Mutational analysis of an antibody Fv against a Geotalea ArsR family regulator

The site on this Geotalea helix-turn-helix transcriptional regulator of the ArsR family poses a problem of mixed chemistry. Lysines, arginines and glutamates lie close to exposed aliphatic side chains, so a binder must cover nonpolar surface without leaving nearby charges unpaired. Every structure and outcome described here is a computational prediction, not a measurement.

Target sequence: MTVEEQALLIRILGHPVRLRIVTELGDRCVCVKEMWQHLCLPQAVVSQHLKVLKESGIVTARREGTRVCYSLQAELMAELVTVLSPRKVPAPCASDPSGRQ

Starting Fv: VH: EVQLQESGPSLVKPSQTLSLTCSVTGDFDDEDDWSWIRKFPGNKLEYMGYIFDDGNGGYHPSLKSRISITRDTSKNQHYLQLSSVTTEDTATYYCANHSLRYWGEGTLVTVSA VL: DIVLTQSPATLSVTPGDSVSLSCRASQSIDVGLHWYQQKSHESPRLLIKYIVLRNSGIPSRFSGSGSGTDFTLSINSVETEDFGMYFCQQGDSSLYTFGGGTKLEIK

Folding the sequences together gives this model.
Amino acid sequence: MTVEEQALLIRILGHPVRLRIVTELGDRCVCVKEMWQHLCLPQAVVSQHLKVLKESGIVTARREGTRVCYSLQAELMAELVTVLSPRKVPAPCASDPSGRQ
Amino acid sequence: EVQLQESGPSLVKPSQTLSLTCSVTGDFDDEDDWSWIRKFPGNKLEYMGYIFDDGNGGYHPSLKSRISITRDTSKNQHYLQLSSVTTEDTATYYCANHSLRYWGEGTLVTVSA
Amino acid sequence: DIVLTQSPATLSVTPGDSVSLSCRASQSIDVGLHWYQQKSHESPRLLIKYIVLRNSGIPSRFSGSGSGTDFTLSINSVETEDFGMYFCQQGDSSLYTFGGGTKLEIK
Repeated sequence: MTVEEQALLIRILGHPVRLRIVTELGDRCVCVKEMWQHLCLPQAVVSQHLKVLKESGIVTARREGTRVCYSLQAELMAELVTVLSPRKVPAPCASDPSGRQ
Repeated sequence: EVQLQESGPSLVKPSQTLSLTCSVTGDFDDEDDWSWIRKFPGNKLEYMGYIFDDGNGGYHPSLKSRISITRDTSKNQHYLQLSSVTTEDTATYYCANHSLRYWGEGTLVTVSA
Repeated sequence: DIVLTQSPATLSVTPGDSVSLSCRASQSIDVGLHWYQQKSHESPRLLIKYIVLRNSGIPSRFSGSGSGTDFTLSINSVETEDFGMYFCQQGDSSLYTFGGGTKLEIK
């Protein structure tokens, strides 16, 4: 992913409703009706945010009978966690540790 | 791939109801919500409304008193009705999925006496 | 209503030129800003979704950028098949709106 794509995905997760959806999913597959009932939000609101999450690749959807159910895309989420994780900061660009510094 | 096709009359008289059908074919396992859009002469696009899996939906405020979007899931069809049409409703009408990724070919509807 | 204003209305270029198309929103857009191409007698084709994400099968010469109220579609080295209409669309609200379009034409 480019840094622009990473930034977009992080911004998508930065919405309270979308973050609650992601938390509700966890490592499960959750059908839409169950989700908007648990979140106590109108169907239109939840469906709008699920569309953003699906189209960005954060969630995947599948039909189960007459219902559409959602799950997190685990590899993408792991990549975002890696991007946000603290990493060892390289030593300052002081290649002359001796003298004047 | 999802395929969508509009059908209905190409000519409607003023004050009548415009009725269009969208037929959905192909692989649409993860597409269950649908939209209607129209393009006026002069290349102006207007989103008309949407319908969800369960039949709930929403409409453009300027059309809300005249528009109805319904569906028949067993036929993989959804429908647009626009009542009390005028010549200002002359446009190319498109159906699409809710995210507007898949579009029908469009059908020109002319409203004239 | 979120009004989207596209500029310029017409952009005349020679194949090989690089161009930028502007879309400005009347209020801040979160992430739901999309770009479509429409050629004569064809349906709109999604190019860029969510500001920066190229749709499947879209050439890498197309890219999107922007935030807040200001958004840009860039085409690096325009090809002859790129001429046509370009629309931005906001999907942040449940009732989408479209920009007025930019016509990209051969000089």

HC and LC denote the binder's heavy and light variable domains, numbered sequentially along each chain rather than by an antibody scheme. Each mutant is built on and compared with the baseline, the best design up to that point, beginning with the starting Fv.

(1) LC V31→Y replaces a CDR-L1 valine that packs against target L8, R11 and I12. The mutation is predicted to be neutral and is not kept. The tyrosine contacts target I12, R18 and V52 and hydrogen-bonds to R18, but the salt bridge from LC D30 to that arginine disappears. The larger residue seems to trade one set of contacts for another.

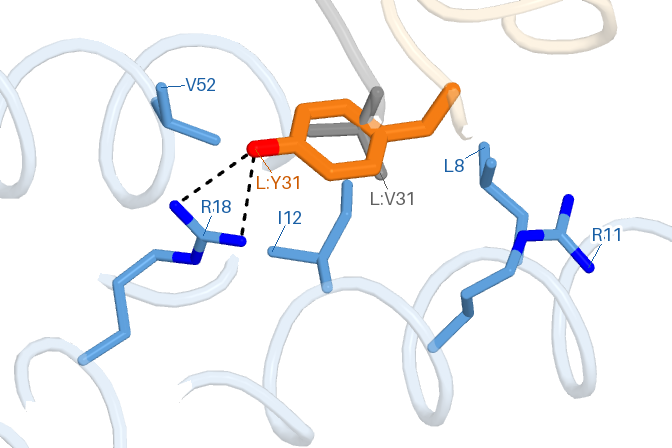
LC V31→Y beside target L8, R11, I12, R18 and V52, with the old side chain gray, the new one orange and the target blue. The close-ups each come from a single predicted structure, whose polar contacts are dashed; some don't hold up in repeat predictions, and the text doesn't count them.

(2) LC G91→F adds an aromatic ring in CDR-L3, where the glycine only grazes target Q48 and K51. This mutant ranks worse. The ring makes little contact, and the backbone hydrogen bond from LC D92 to target Q48 is lost. The loop may depend on glycine's small size or flexibility.

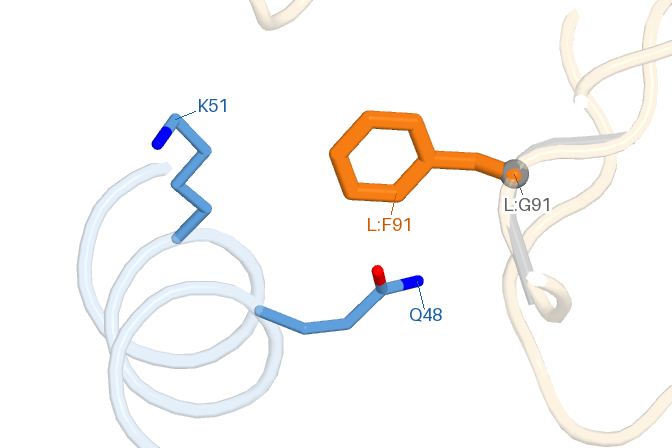
LC G91→F with target Q48 and K51.

(3) HC D53→Y alters a CDR-H2 aspartate in marginal contact with target T66. The ranking is essentially unchanged, and the baseline stands. The tyrosine reaches target V32, but this added packing appears too peripheral to matter.

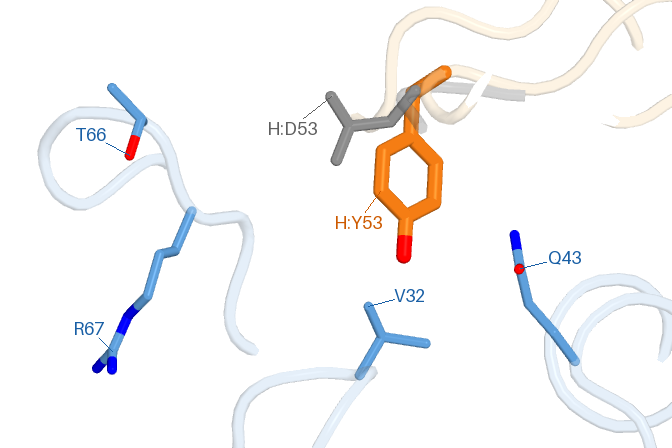
HC D53→Y with target V32, Q43, T66 and R67.

(4) HC F52→Y adds a hydroxyl to the CDR-H2 ring lying against target Q43, A44 and S47. The predicted effect is neutral, so phenylalanine stays. Tyrosine retains the contacts with Q43 and S47, and its hydroxyl finds no hydrogen-bond partner on the target, which probably explains the similarity.

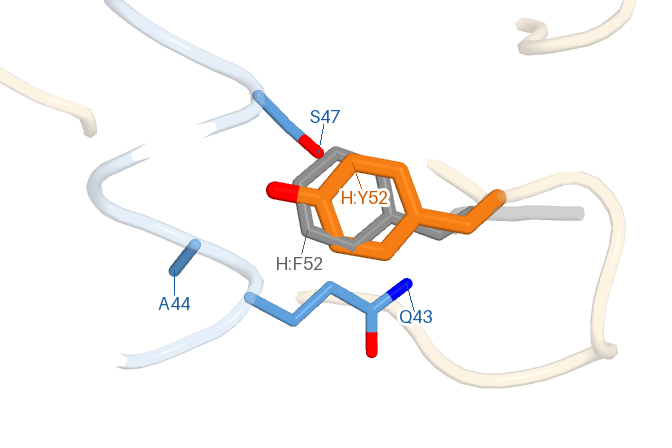
HC F52→Y with target Q43, A44 and S47.

(5) HC D29→N + LC V31→Y changes a CDR-H1 aspartate with a backbone hydrogen bond to target R63, together with the valine on target L8, R11 and I12. The pair ranks level with the baseline and is set aside. Asparagine preserves a main-chain bond to R63, which needs no side-chain charge. The tyrosine packs only against target I12, and LC D30 again loses target R18.

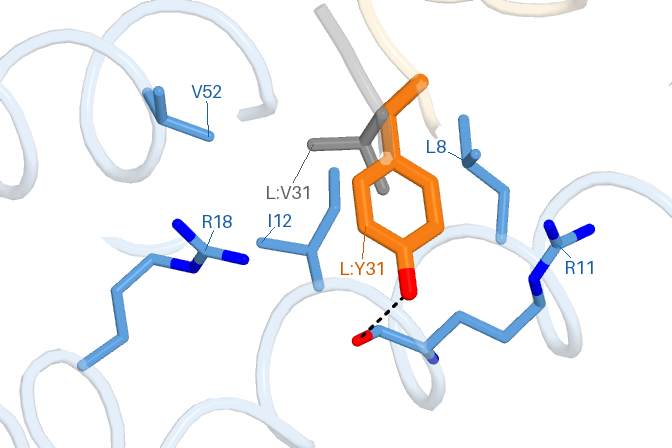
LC V31→Y with target L8, R11, I12, R18 and V52.

(6) HC E31→D + HC H98→D shortens a CDR-H1 glutamate that pairs with target K54 near target E55, and replaces a CDR-H3 histidine that brushes target K51. There is no predicted gain or loss, and neither mutation is retained. HC D31 hydrogen-bonds to target Y70, while HC D98 forms a salt bridge with K51. That bridge may be offset by the new acid's proximity to E55 and the loss of CDR-H1 salt bridges to K54.

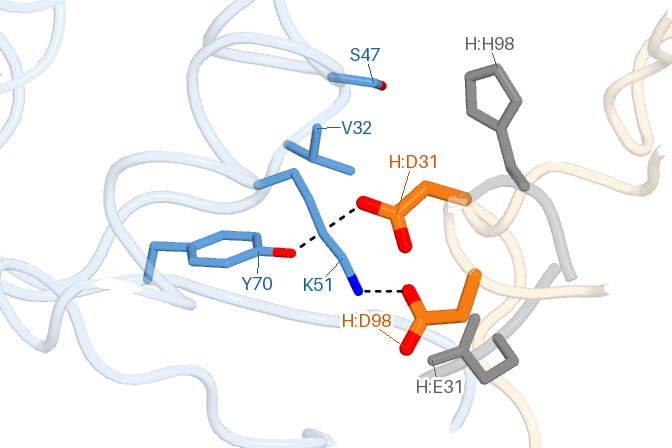
HC E31→D + HC H98→D with target V32, S47, K51 and Y70, the old binder laid onto the new pose.

(7) LC D92→R reverses the charge of a CDR-L3 residue that has a backbone hydrogen bond to target Q48. The modelled interface deteriorates. The arginine finds no stable partner, and the salt bridges from HC E31 to target K54 and HC D32 to target R63 break. Positive charge may suit this largely basic surface poorly, since mutants 1 and 5 lose the Q48 bond without penalty.

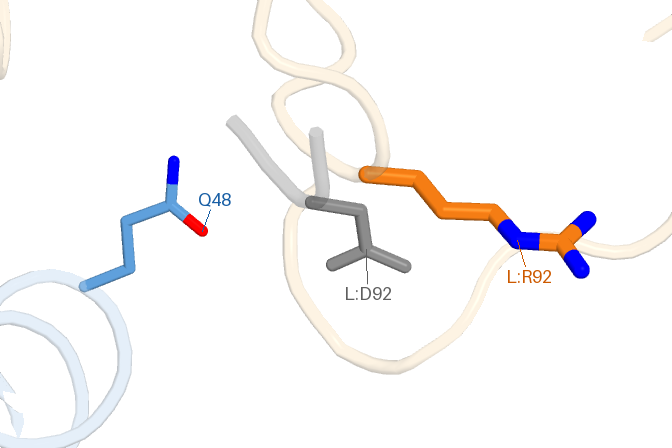
LC D92→R with target Q48.

(8) HC D29→T + LC V31→A revisits the aspartate bonded through its backbone to target R63 and the valine on target L8, R11 and I12. The combination is predicted to be deleterious. Both new residues make only faint contact, and HC R101 loses its salt bridge with target E55. Alanine is plausibly too small to cover the nonpolar patch, although the threonine may share responsibility.

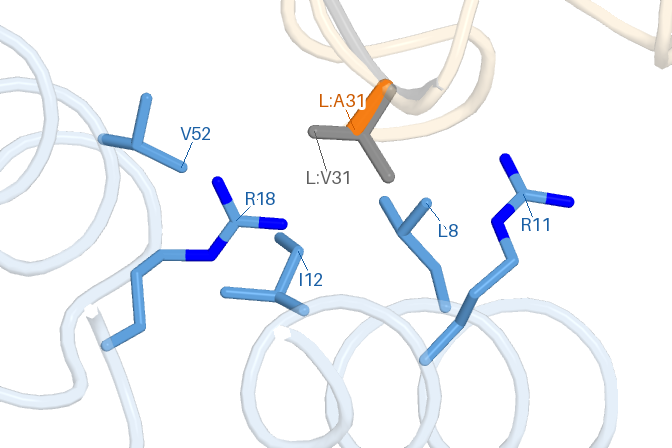
LC V31→A with target L8, R11, I12, R18 and V52.

(9) HC H98→D + LC D30→A replaces the histidine near target K51 and removes the CDR-L1 carboxylate paired with target R18. The mutant ranks about the same and is not carried forward. In a shifted pose, HC D98 forms a salt bridge with K51 and LC A30 makes a backbone hydrogen bond to target R11. CDR-H1 loses bonds to target K54 and R63, so the changes appear to cancel.

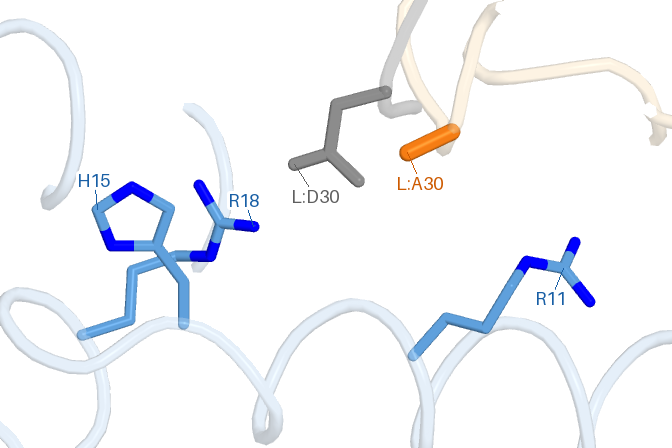
LC D30→A with target R11, H15 and R18.

(10) LC G32→Y + LC V52→L enlarges a CDR-L1 glycine with no stable target contact and a CDR-L2 valine resting on target E5 and L8. The modelled interface improves, and both mutations enter the baseline. The tyrosine hydrogen-bonds to target R18 and packs against target V52, while the leucine extends its contacts to target E4. LC D30 now pairs with target R11 and HC D53 bonds to target Q43, though CDR-H1 gives up bonds to target K54 and R63. Fuller coverage of the helical surface is a likely cause, but neither mutation is tested alone.

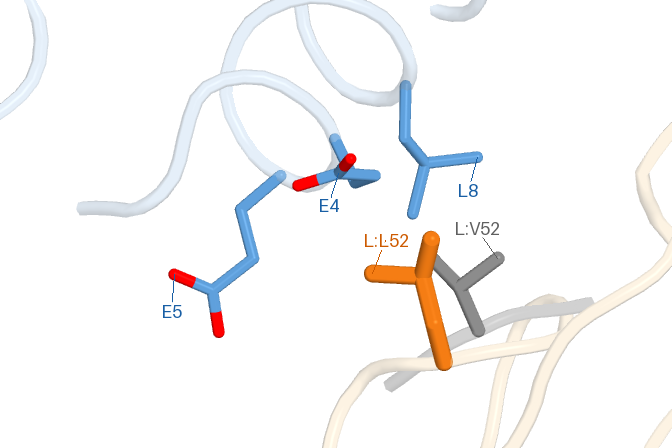
LC V52→L with target E4, E5 and L8.

(11) HC D53→N + LC Y50→P changes the aspartate now bonded to target Q43 and a CDR-L2 tyrosine spanning target L8, I12, V52 and E55. The predicted loss is large. No reliable binding pose emerges, so new contacts cannot be assigned. Proline is the likelier cause, as it removes a broad aromatic surface and constrains the backbone, whereas HC 53 tolerates tyrosine in mutant 3. The pairing leaves this unproven.

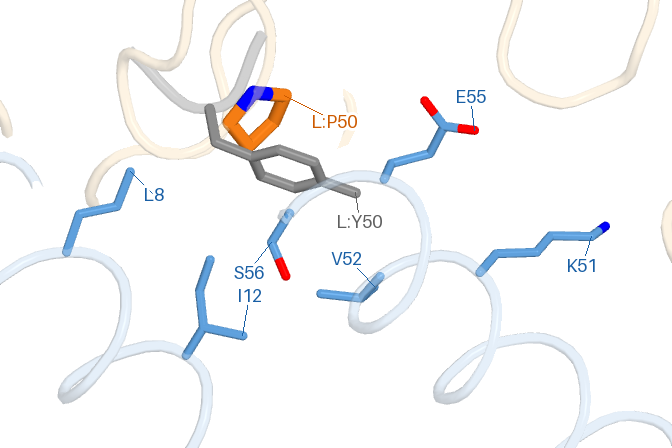
LC Y50→P, laid onto the earlier design's pose, with target L8, I12, K51, V52, E55 and S56.

(12) LC Y32→W exchanges the tyrosine that bonds to target R18 and packs against target V52 for a larger ring. The mutation is predicted to be neutral, and tyrosine remains. Tryptophan keeps the V52 contact without the hydrogen bond, suggesting that the hydroxyl contributes little.

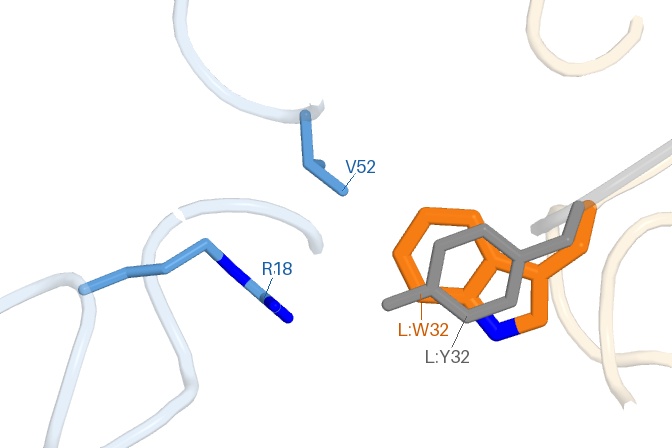
LC Y32→W with target R18 and V52.

(13) LC D30→I + LC L53→A removes the carboxylate paired with target R11 and truncates a CDR-L2 leucine on target L8 and S56. This mutant ranks far worse. Isoleucine scarcely reaches R11, alanine has no steady contact, and the pose shifts, breaking heavy-chain bonds to target Q43, K51 and K54 while forming other contacts. Because mutant 9 tolerates loss of the same carboxylate, the missing leucine is a plausible cause, although a branched residue at LC 30 could also be harmful.

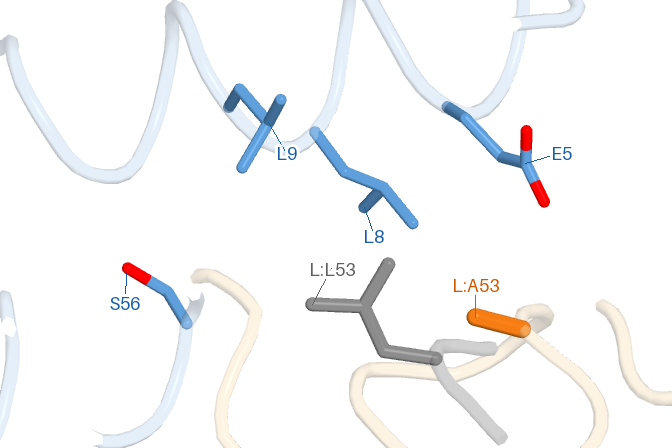
LC L53→A with target E5, L8, L9 and S56.

(14) LC V31→Y is applied to the baseline carrying LC Y32 and L52, in which the valine touches target L8 and R11. The mutation is predicted to be beneficial and is adopted. The ring covers target L8, R11 and I12 and hydrogen-bonds to target R18, while LC Y32 loses its contacts with R18 and target V52. HC E31 also gains contacts with target V68 and Y70. The contrast with mutant 1 may arise because the ring now adds I12 without giving up L8 and R11, and because LC D30 no longer depends on R18.

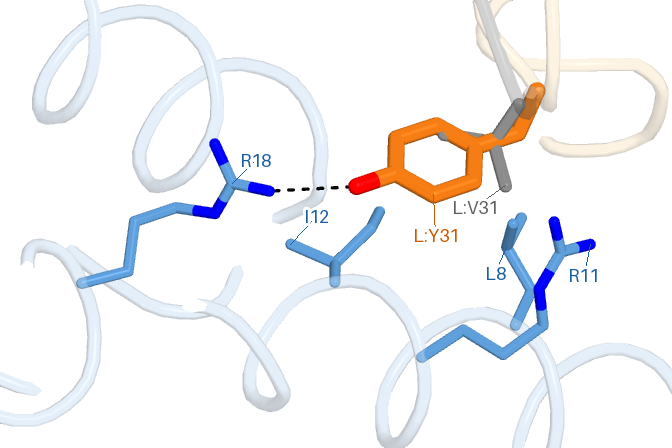
LC V31→Y with target L8, R11, I12 and R18.

(15) HC F52→Y + HC D54→T modifies CDR-H2 residues that lie against target A44 and Q43, respectively. The modelled interface neither improves nor deteriorates, and the baseline is unchanged. Each replacement keeps its predecessor's contact, so this edge of the site seems indifferent to the added hydroxyl and the lost charge.

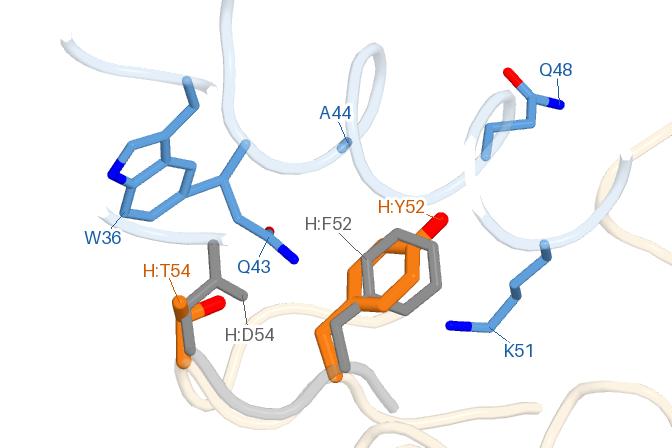
HC F52→Y + HC D54→T with target W36, Q43, A44, Q48 and K51.

(16) HC D53→Y + LC Y31→F enlarges an aspartate now barely in reach of target Q43 and removes the hydroxyl, bonded to target R18, from the ring on target L8, R11 and I12. The pair ranks alongside the baseline and is not adopted. HC Y53 packs against and bonds to Q43, LC F31 retains the ring's packing, and CDR-H1 contacts rearrange. The ring probably matters more than its hydroxyl, unless the new Q43 contact masks a loss.

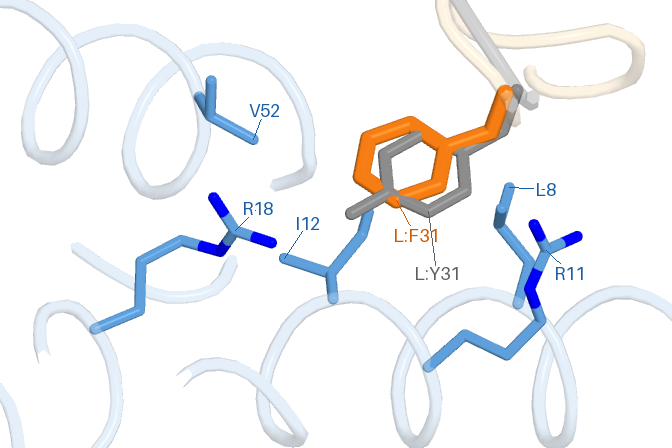
LC Y31→F with target L8, R11, I12, R18 and V52.

(17) HC D30→P replaces a CDR-H1 aspartate that pairs with target K54, sits near target E55 and has a backbone hydrogen bond to target R63. The result is a predicted loss. Proline packs against target V68 but makes neither bond. HC D29 loses its backbone bond to K54 and takes over the contacts of HC E31 with V68 and target Y70. Neutral mutants 6 and 9 also lack the HC D30 salt bridge, so distortion of the loop is a likelier explanation than charge alone.

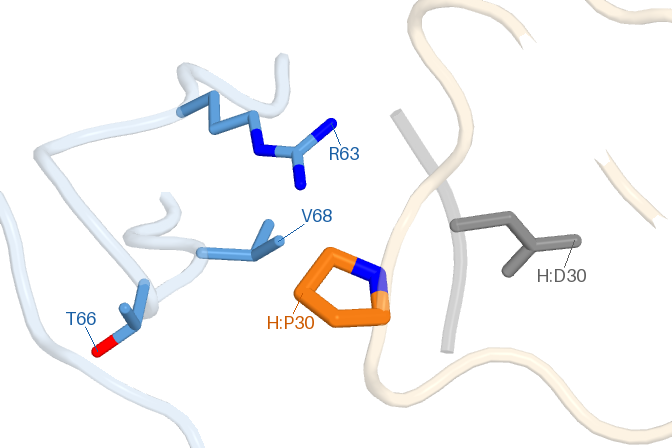
HC D30→P with target R63, T66 and V68, the old binder laid onto the new pose.

The best design overall is mutant 14, which carries LC V31→Y + LC G32→Y + LC V52→L. It ranks far better than the starting Fv, and its interface is predicted with confidence.

Final Fv: VH: EVQLQESGPSLVKPSQTLSLTCSVTGDFDDEDDWSWIRKFPGNKLEYMGYIFDDGNGGYHPSLKSRISITRDTSKNQHYLQLSSVTTEDTATYYCANHSLRYWGEGTLVTVSA VL: DIVLTQSPATLSVTPGDSVSLSCRASQSIDYYLHWYQQKSHESPRLLIKYILLRNSGIPSRFSGSGSGTDFTLSINSVETEDFGMYFCQQGDSSLYTFGGGTKLEIK

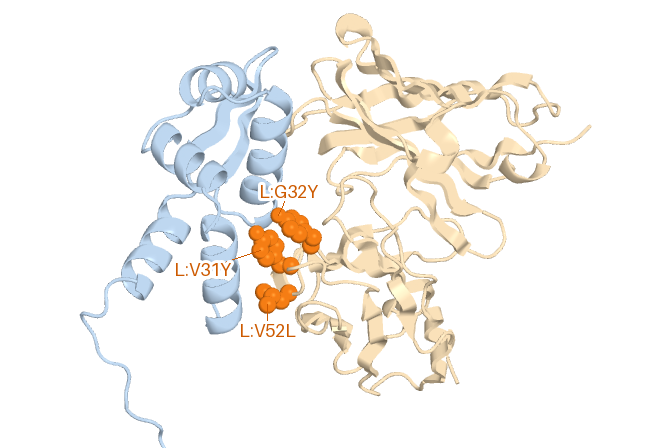
The final complex, with the target pale blue, the binder pale orange and side chains that differ from the start as orange spheres.

The predictions favor substantial nonpolar side chains over the target's helical patch around L8, I12 and V52. An aromatic ring at LC 31 covers target L8, R11 and I12, LC Y50 lies across target V52, E55 and S56, and leucines at LC 52 and 53 rest on target E5 and L8. The advantage of tyrosine at LC 31 appears only alongside LC Y32 and L52, even though Y32 has no steady target contact in the final model.

Around this patch, the models favor complementary charges. The acidic stretch from HC D29 to D33 engages target K51, K54 and R63, and LC D30 pairs with target R11, while HC R101 and the framework residue LC K49 meet target E55. Individual salt bridges often exchange without predicted benefit, and HC 52 to 54 accept the substitutions tried in neutral mutants without a gain. The changes to avoid are proline at HC 30, a bulky ring at LC 91 and arginine at LC 92. Proline at LC 50 and alanine at LC 31 or 53 also appear unfavorable, although each is tested only with a second mutation.